Nanobody variants against a LytTR family regulator

The target was a bacterial two-component transcriptional regulator of the LytTR family.

Target sequence: MIRALIVDDSELARFELEHQLRSHPQIQIVGQADDIHSAEALIESAAPDLLFLDIDLPGGNALQLLERLEHIPPIIFTTAFEQYALKAFEFNTVDYLLKPIQPERLAKALAKVDVPAERQSLLTPESQIFVKDGERCFLVKLKDIRCLEAVGNYSQLYFGAHSPLLYRSLNKIEERLDPNVFFRASRQHIVNLSYVEHVEPWSNGGLRLKLKGGQEIEVSRRQSGVLKQMLSF

Starting nanobody sequence (numbered sequentially, not by an antibody scheme): EVQLVESGGGLVQAGGSLRLFCAASGFTVSNYITAWLRQAPGKRREWVALILPSGLIMYAKSVKDRFTISRDNAKNTVSLQMNSLKPEDTAIYFCGKTHIQGGRVFASWGQGTQVTVSS

The two are predicted to dock like this:
Amino acid sequence: MIRALIVDDSELARFELEHQLRSHPQIQIVGQADDIHSAEALIESAAPDLLFLDIDLPGGNALQLLERLEHIPPIIFTTAFEQYALKAFEFNTVDYLLKPIQPERLAKALAKVDVPAERQSLLTPESQIFVKDGERCFLVKLKDIRCLEAVGNYSQLYFGAHSPLLYRSLNKIEERLDPNVFFRASRQHIVNLSYVEHVEPWSNGGLRLKLKGGQEIEVSRRQSGVLKQMLSF
Amino acid sequence: EVQLVESGGGLVQAGGSLRLFCAASGFTVSNYITAWLRQAPGKRREWVALILPSGLIMYAKSVKDRFTISRDNAKNTVSLQMNSLKPEDTAIYFCGKTHIQGGRVFASWGQGTQVTVSS
Repeated sequence: MIRALIVDDSELARFELEHQLRSHPQIQIVGQADDIHSAEALIESAAPDLLFLDIDLPGGNALQLLERLEHIPPIIFTTAFEQYALKAFEFNTVDYLLKPIQPERLAKALAKVDVPAERQSLLTPESQIFVKDGERCFLVKLKDIRCLEAVGNYSQLYFGAHSPLLYRSLNKIEERLDPNVFFRASRQHIVNLSYVEHVEPWSNGGLRLKLKGGQEIEVSRRQSGVLKQMLSF
Repeated sequence: EVQLVESGGGLVQAGGSLRLFCAASGFTVSNYITAWLRQAPGKRREWVALILPSGLIMYAKSVKDRFTISRDNAKNTVSLQMNSLKPEDTAIYFCGKTHIQGGRVFASWGQGTQVTVSS
């Protein structure tokens, strides 16, 4: 018996999913929530084995919910965005379902839940992440992000001409990134090594990186030592 | 398992050319800093050329303008074109990469390929 929660702000969407899940007796719905606060409380009290999470929650709260949790259950995301193939990084994502949910796709996603959970793996450069900044939505491959910058409680992602904010700290993002691709330059920056145009000496024995697109990133003294080791064989 | 296999070495007369190849498996060459190194008898291993994931290339002073490092992402290989070879280029040539694990830097190398430049 897999104990599941449904988190979606649409009553109709929750009803439709609940109805379809009646064909899957291995799934017990132990609660439903329509906002981040009630969802957080239910996840803590019910301790579910599976979360159906609407990525389109108002204000981008779906990702903020997951950041608050100490233990993240396996997740099946749901979304109305027809064009996007979405892999949420840093979370136990089982599958991604486009609304309206097709019964065959739901069955396929649920079959994956019966497999023992794998250890959290690093995201690859081909992984896509969904970033919602106010009313703007971006679906971006990690390889297209040239750097990340800490801005208060947010991280600013730089890709192309865009720099949306993600409500997640660099420390939390770093846990899912391959450090050989995304190098932690300092407390304030993570740099994609695929965008480095120049590596030059900087004050106090440190290094400075110049990126494609003109950004210049100071590497902390500690991390300059690591980068020098990577370059010195 | 990470593996690097060098090939293309051999005997060549001074002034000649050779092309070395490094076949990589267990990792994607474009995601790592990769390099060619060499070791002559009785000498320390020395860095020859490297390439960053961005495509940024650096050469040792002794080989600049004579050697060219390149990579083929479709074949997952790194190559070293060596022109205007001199007897002092005689060495075992290694293909290598560095990586970070647990916050520490590690290096991996192949078994090497012998290049001998006769006068």

All structures and effects described here were predicted by computation and judged at the binding interface, not measured.

1. The first variant carried L50D and M58L in the nanobody's CDR2, and its modelled interaction was much stronger than that of the starting design. D50 lay against target L231, as the leucine had. M58 had only grazed target V199, whereas L58 settled against target L231, plausibly giving it better hydrophobic cover. Binder W47 also gained contact with target S232, while binder I33 lost target F233. Neither mutation could be credited alone, and both were kept as this variant became the reference.

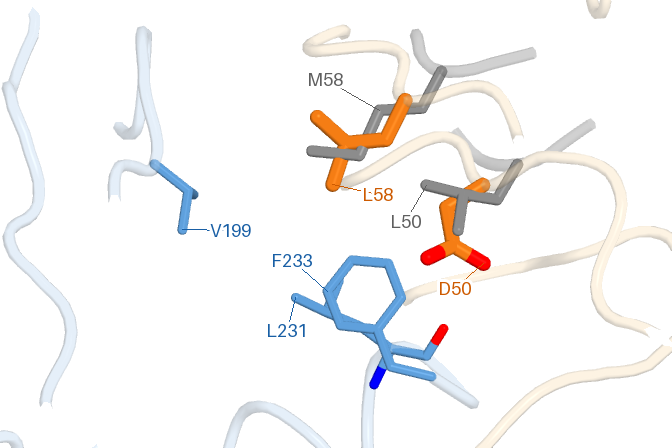
L50D and M58L with target V199, L231 and F233, showing old side chains in gray, new ones in orange and target residues in blue. Dashes in these pictures mark polar contacts in a single prediction; the text counts only contacts that most of the models share.

2. N31T in CDR1, together with I57T in CDR2, strengthened the modelled interaction. Position 31 only brushed target N180 before and after, and neither isoleucine nor threonine at 57 kept a steady hold on the target. The contacts therefore did not explain the gain. Both threonines passed into the new reference.

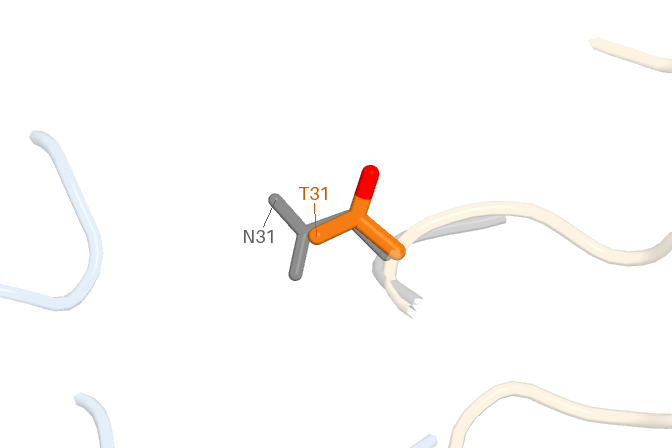
The N31T mutation, with no target residue near enough to be drawn.

3. With P53G in CDR2 and G96N in CDR3, the modelled interaction became far weaker. P53 had rested against target L193, while G96 had made no lasting target contact. The variant could not be placed reliably on the target, so its contacts were unknown. Glycine may have both removed a nonpolar contact and loosened a loop that proline had stiffened, or asparagine may have lacked room at 96. The reference was kept.

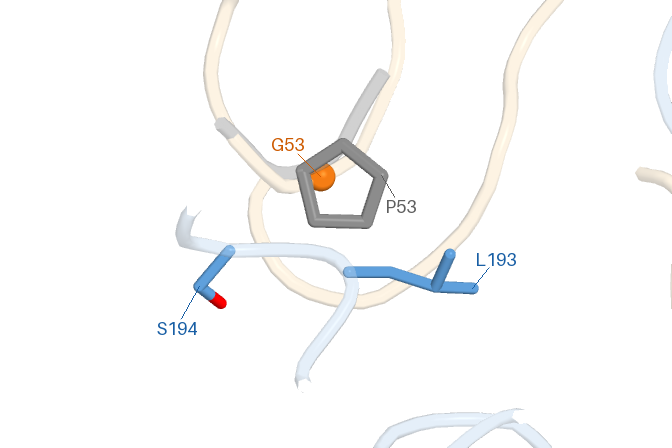
P53G near target L193 and S194, with the variant laid onto the reference pose.

4. Combining D50L in CDR2 with T98R in CDR3 greatly weakened the predicted interaction. T98 had hydrogen-bonded to the backbone of target M230. The longer arginine bonded instead to the backbone of target Q229 and S232, while still touching M230 and F233. L50 contacted target F233 as well as L231, and binder I33 shifted from L231 to F233. Binder W47 lost both its hydrogen bond to the backbone of target L231 and its contact with S232. The new bonds apparently did not make up for this rearrangement around the target's C-terminus, and neither mutation was retained.

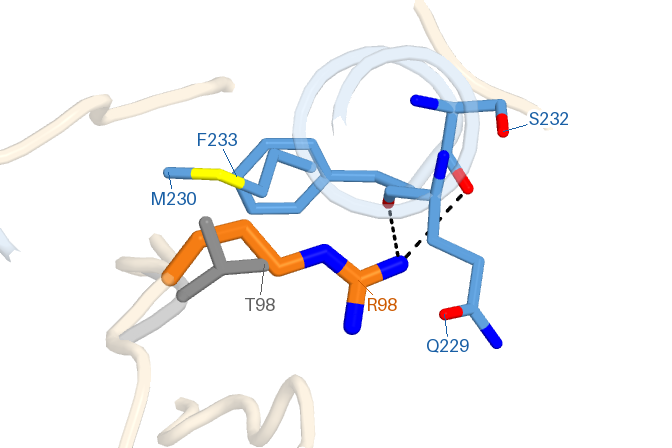
T98R with target Q229, M230, S232 and F233.

5. The CDR2 mutations S54Y and L58W gave a much weaker modelled interaction, with no dependable binding geometry. In the reference, S54 nestled against target S194, Y195 and V196, formed a backbone-to-backbone hydrogen bond with L193, and also bonded to the backbone of V196. Such a close fit probably left little space for a tyrosine ring. Tryptophan could equally have crowded the place where L58 met target L231. Both were discarded.

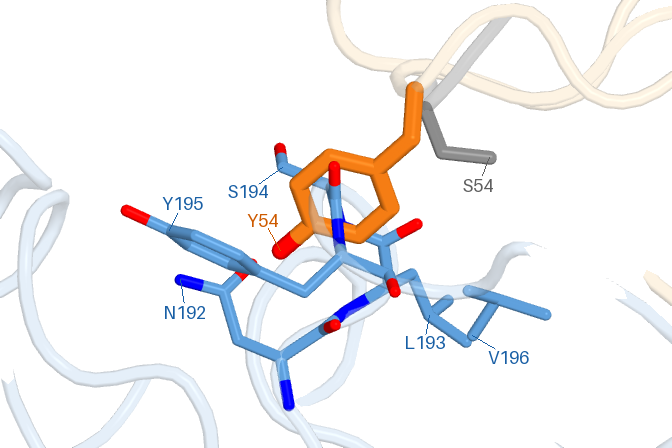
S54Y superimposed on the reference pose, beside target N192, L193, S194, Y195 and V196.

6. L52Y and L56K, also in CDR2, sharply reduced the predicted strength of the interaction. L52 had bridged target V196 and L231, and L56 had lain along target E197 and H198. No trustworthy complex emerged for comparison. Tyrosine may have been too bulky for the aliphatic patch at 52, and any attraction between lysine and target E197 was evidently not enough to rescue the pair. The reference retained both leucines.

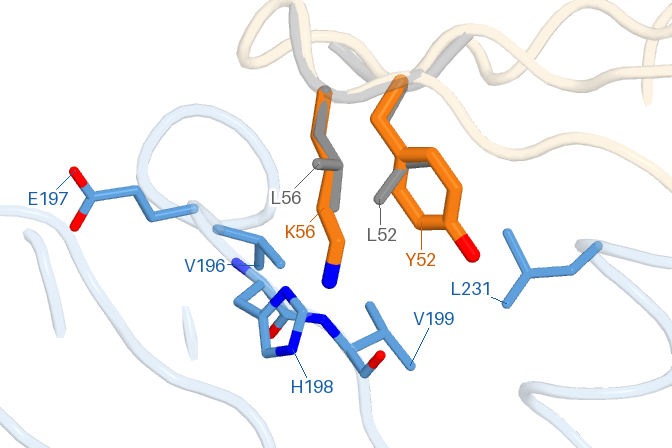
L52Y and L56K placed on the reference pose, with target V196, E197, H198, V199 and L231.

7. When G96Y and K97M were introduced into CDR3, the modelled interaction weakened greatly and the nanobody's position became uncertain. G96 had not engaged the target steadily and K97 had only skimmed target F233, so lost contacts explained little. An indirect effect was plausible, since a large ring in place of glycine, or the removal of the lysine's charge, could alter the base of the loop. The reference did not change.

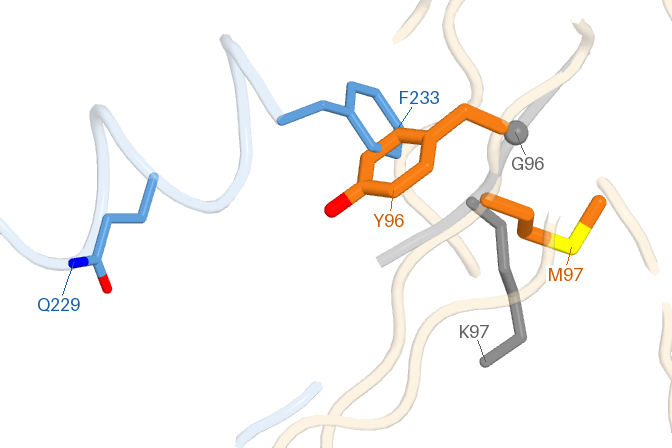
G96Y and K97M overlaid on the reference pose, near target Q229 and F233.

8. A variant with I33R in CDR1 and D50L in CDR2 was predicted to interact far more weakly. I33 had sat against target M230 and L231, and D50 had also touched L231. The new complex was too uncertain to read contacts from. A long, charged arginine seemed a poor partner for those nonpolar side chains, although D50L had also been present in variant 4 and may have contributed. Neither mutation was carried forward.

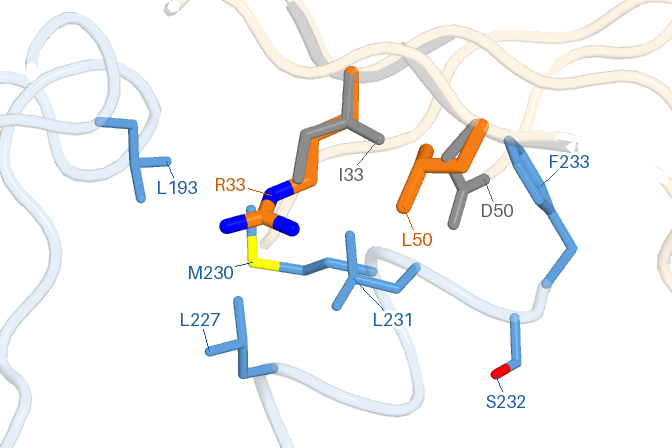
I33R and D50L laid onto the reference pose, among target residues including M230, L231 and F233.

9. Pairing D50L with the CDR3 mutation G96A left the modelled interaction much weaker. L50 kept the contact with target L231, and both A96 and binder I33 picked up target F233. However, binder W47 again lost its hydrogen bond to the backbone of target L231 and its contact with S232, and binder L58 came away from L231. The W47 losses matched those in variant 4, suggesting that aspartate at 50 helped seat the target's tail against the framework, though D50L was never tested alone. The reference stood.

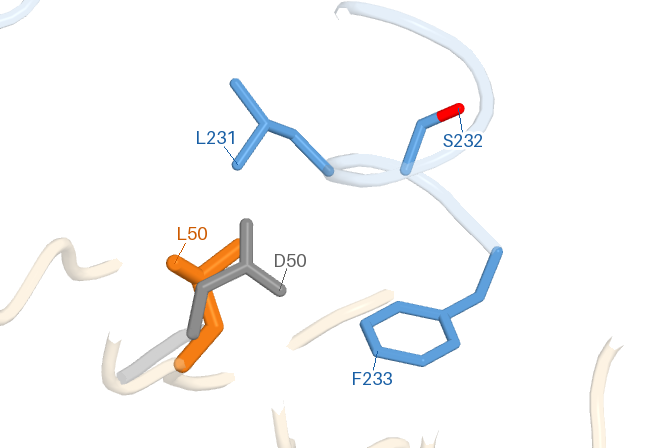
D50L with target L231, S232 and F233.

10. P53V in CDR2 and A107M in CDR3 caused a large drop in modelled interaction strength, and no reliable pose was found. In the reference, P53 touched target L193 and A107 touched target F233. Both replacements were nonpolar, so shape seemed a likelier problem than polarity. Valine lacks proline's backbone constraint, and methionine needs considerably more room than alanine. The pair was dropped.

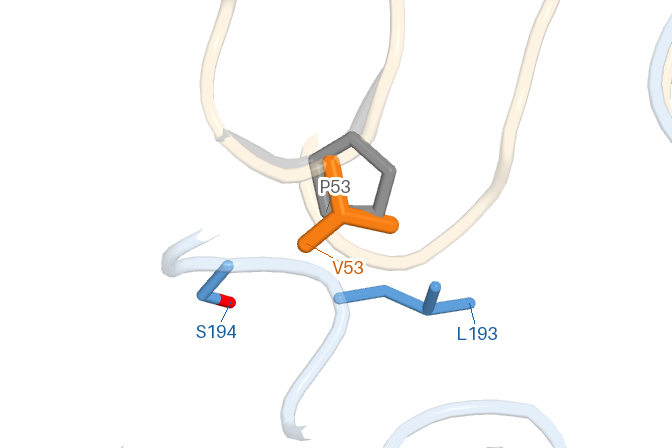
P53V set on the reference pose, next to target L193 and S194.

11. With T31A in CDR1 and F106Y in CDR3, the modelled interaction became stronger. Alanine, like threonine, made only glancing contact with target N180, and neither aromatic residue at 106 engaged the target steadily. Elsewhere, binder L58 gained contact with target V199, while binder I100 lost target F183. A subtle change in seating may have helped, but the mutated residues' own contacts offered no explanation. This variant became the reference.

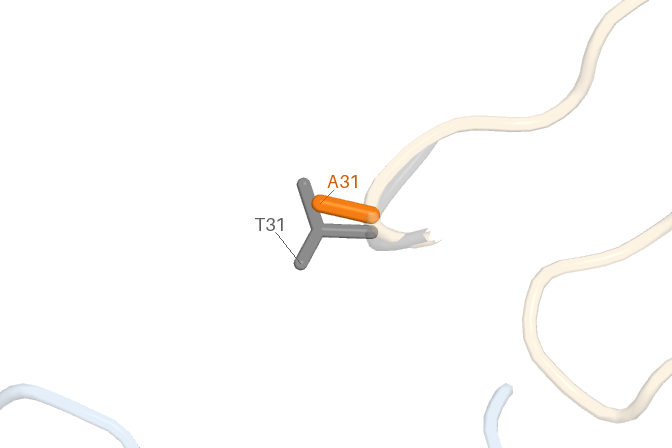
The T31A mutation, with no target residue within drawing range.

12. The adjacent CDR2 mutations P53K and S54D made the predicted interaction much weaker, leaving the binding mode unresolved. P53 and S54 had fitted closely along target L193 to V196, with hydrogen bonds from S54 to the target backbone. Charged side chains are costly to shield from water, which may have made either one unsuitable here. Losing the proline could also have reshaped the turn. The reference remained in place.

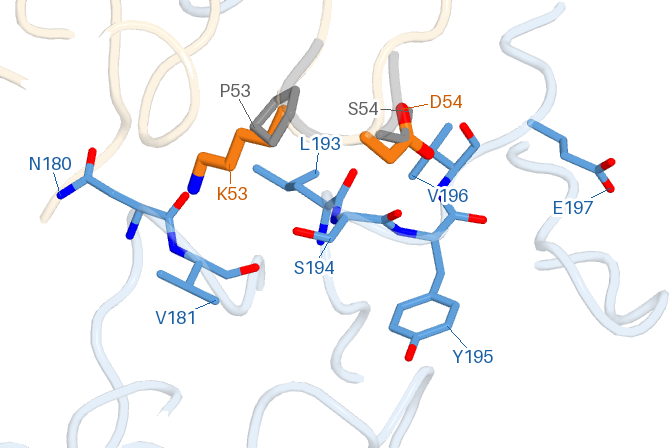
P53K and S54D superimposed on the reference pose, with target residues including N180, L193, S194, Y195 and V196.

13. S54T in CDR2 plus V105F in CDR3 weakened the modelled interaction by a wide margin. S54 had bonded to the backbone of target L193 and V196, and V105 had leaned on target Q229 and M230. The variant gave no credible placement. Threonine preserves the hydroxyl, but its extra methyl group may not have fitted, or phenylalanine may have been too large beside the target helix. These possibilities could not be separated, and neither mutation was kept.

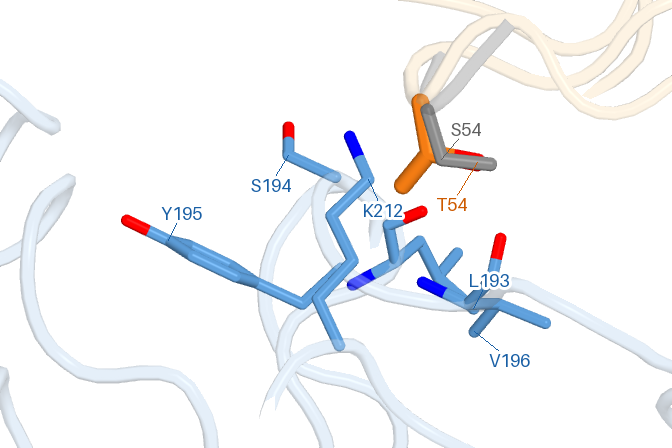
S54T overlaid on the reference pose, with target L193, S194, Y195, V196 and K212.

14. After L56T in CDR2 and T98A in CDR3, the predicted interaction was far weaker, and the complex could not be modelled with confidence. L56 had covered target V196, E197 and H198, a span that the shorter, more polar threonine probably could not match. Alanine lacks the hydroxyl with which T98 presumably bonded to the backbone of target M230. Either loss could have mattered, and the reference was unchanged.

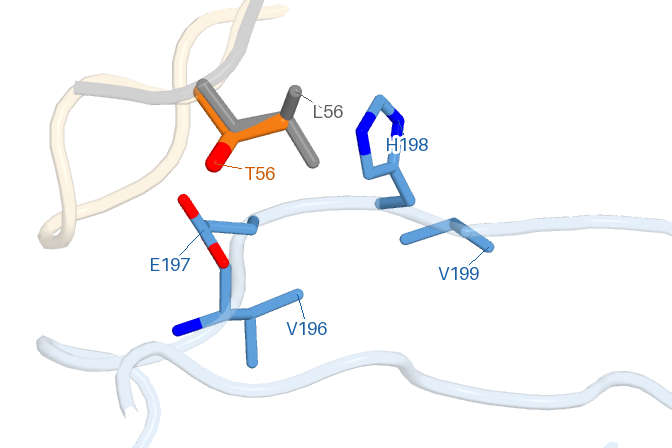
L56T placed on the reference pose, beside target V196, E197, H198 and V199.

The best design overall was variant 11, which differed from the start by N31A, L50D, I57T, M58L and F106Y. Its interface was predicted with confidence, and its modelled interaction was much stronger than that of the starting design.

Final nanobody sequence: EVQLVESGGGLVQAGGSLRLFCAASGFTVSAYITAWLRQAPGKRREWVADILPSGLTLYAKSVKDRFTISRDNAKNTVSLQMNSLKPEDTAIYFCGKTHIQGGRVYASWGQGTQVTVSS

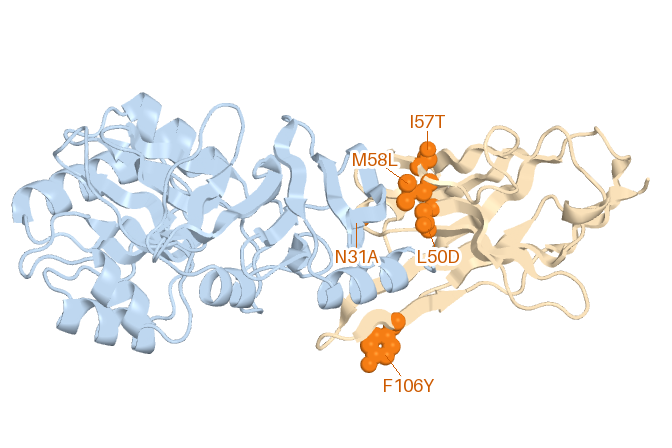
The whole final complex, with the target in pale blue, the binder in pale orange and side chains that differ from the start as orange spheres.

The predictions favored a binder that surrounded the target's C-terminal residues, M230 to F233, with mostly nonpolar side chains of moderate size. Binder I33, L52, L58 and V105 provided these, while framework W47 and W109 met target S232. Position 50 was an exception, as designs with aspartate fared better than those with leucine. Along target L193 to H198, the favored binder residues were a rigid proline at 53, a small hydrogen-bonding serine at 54 and a leucine at 56. Binder T98 bonded to the backbone of target M230, and binder Y32 and I100 engaged target N180.

The predictions disfavored variants that put charge at binder 33, 53, 54, 56 or 98, added bulk at 52, 54, 58, 105 or 107, trimmed L56 and T98, or replaced P53 or G96. Because the mutations came in pairs, each single-position preference remained an inference. The favored designs kept the close-fitting side chains and hydrogen bonds to the target backbone, while accepting change at binder 31, 57 and 106, which made little or no target contact.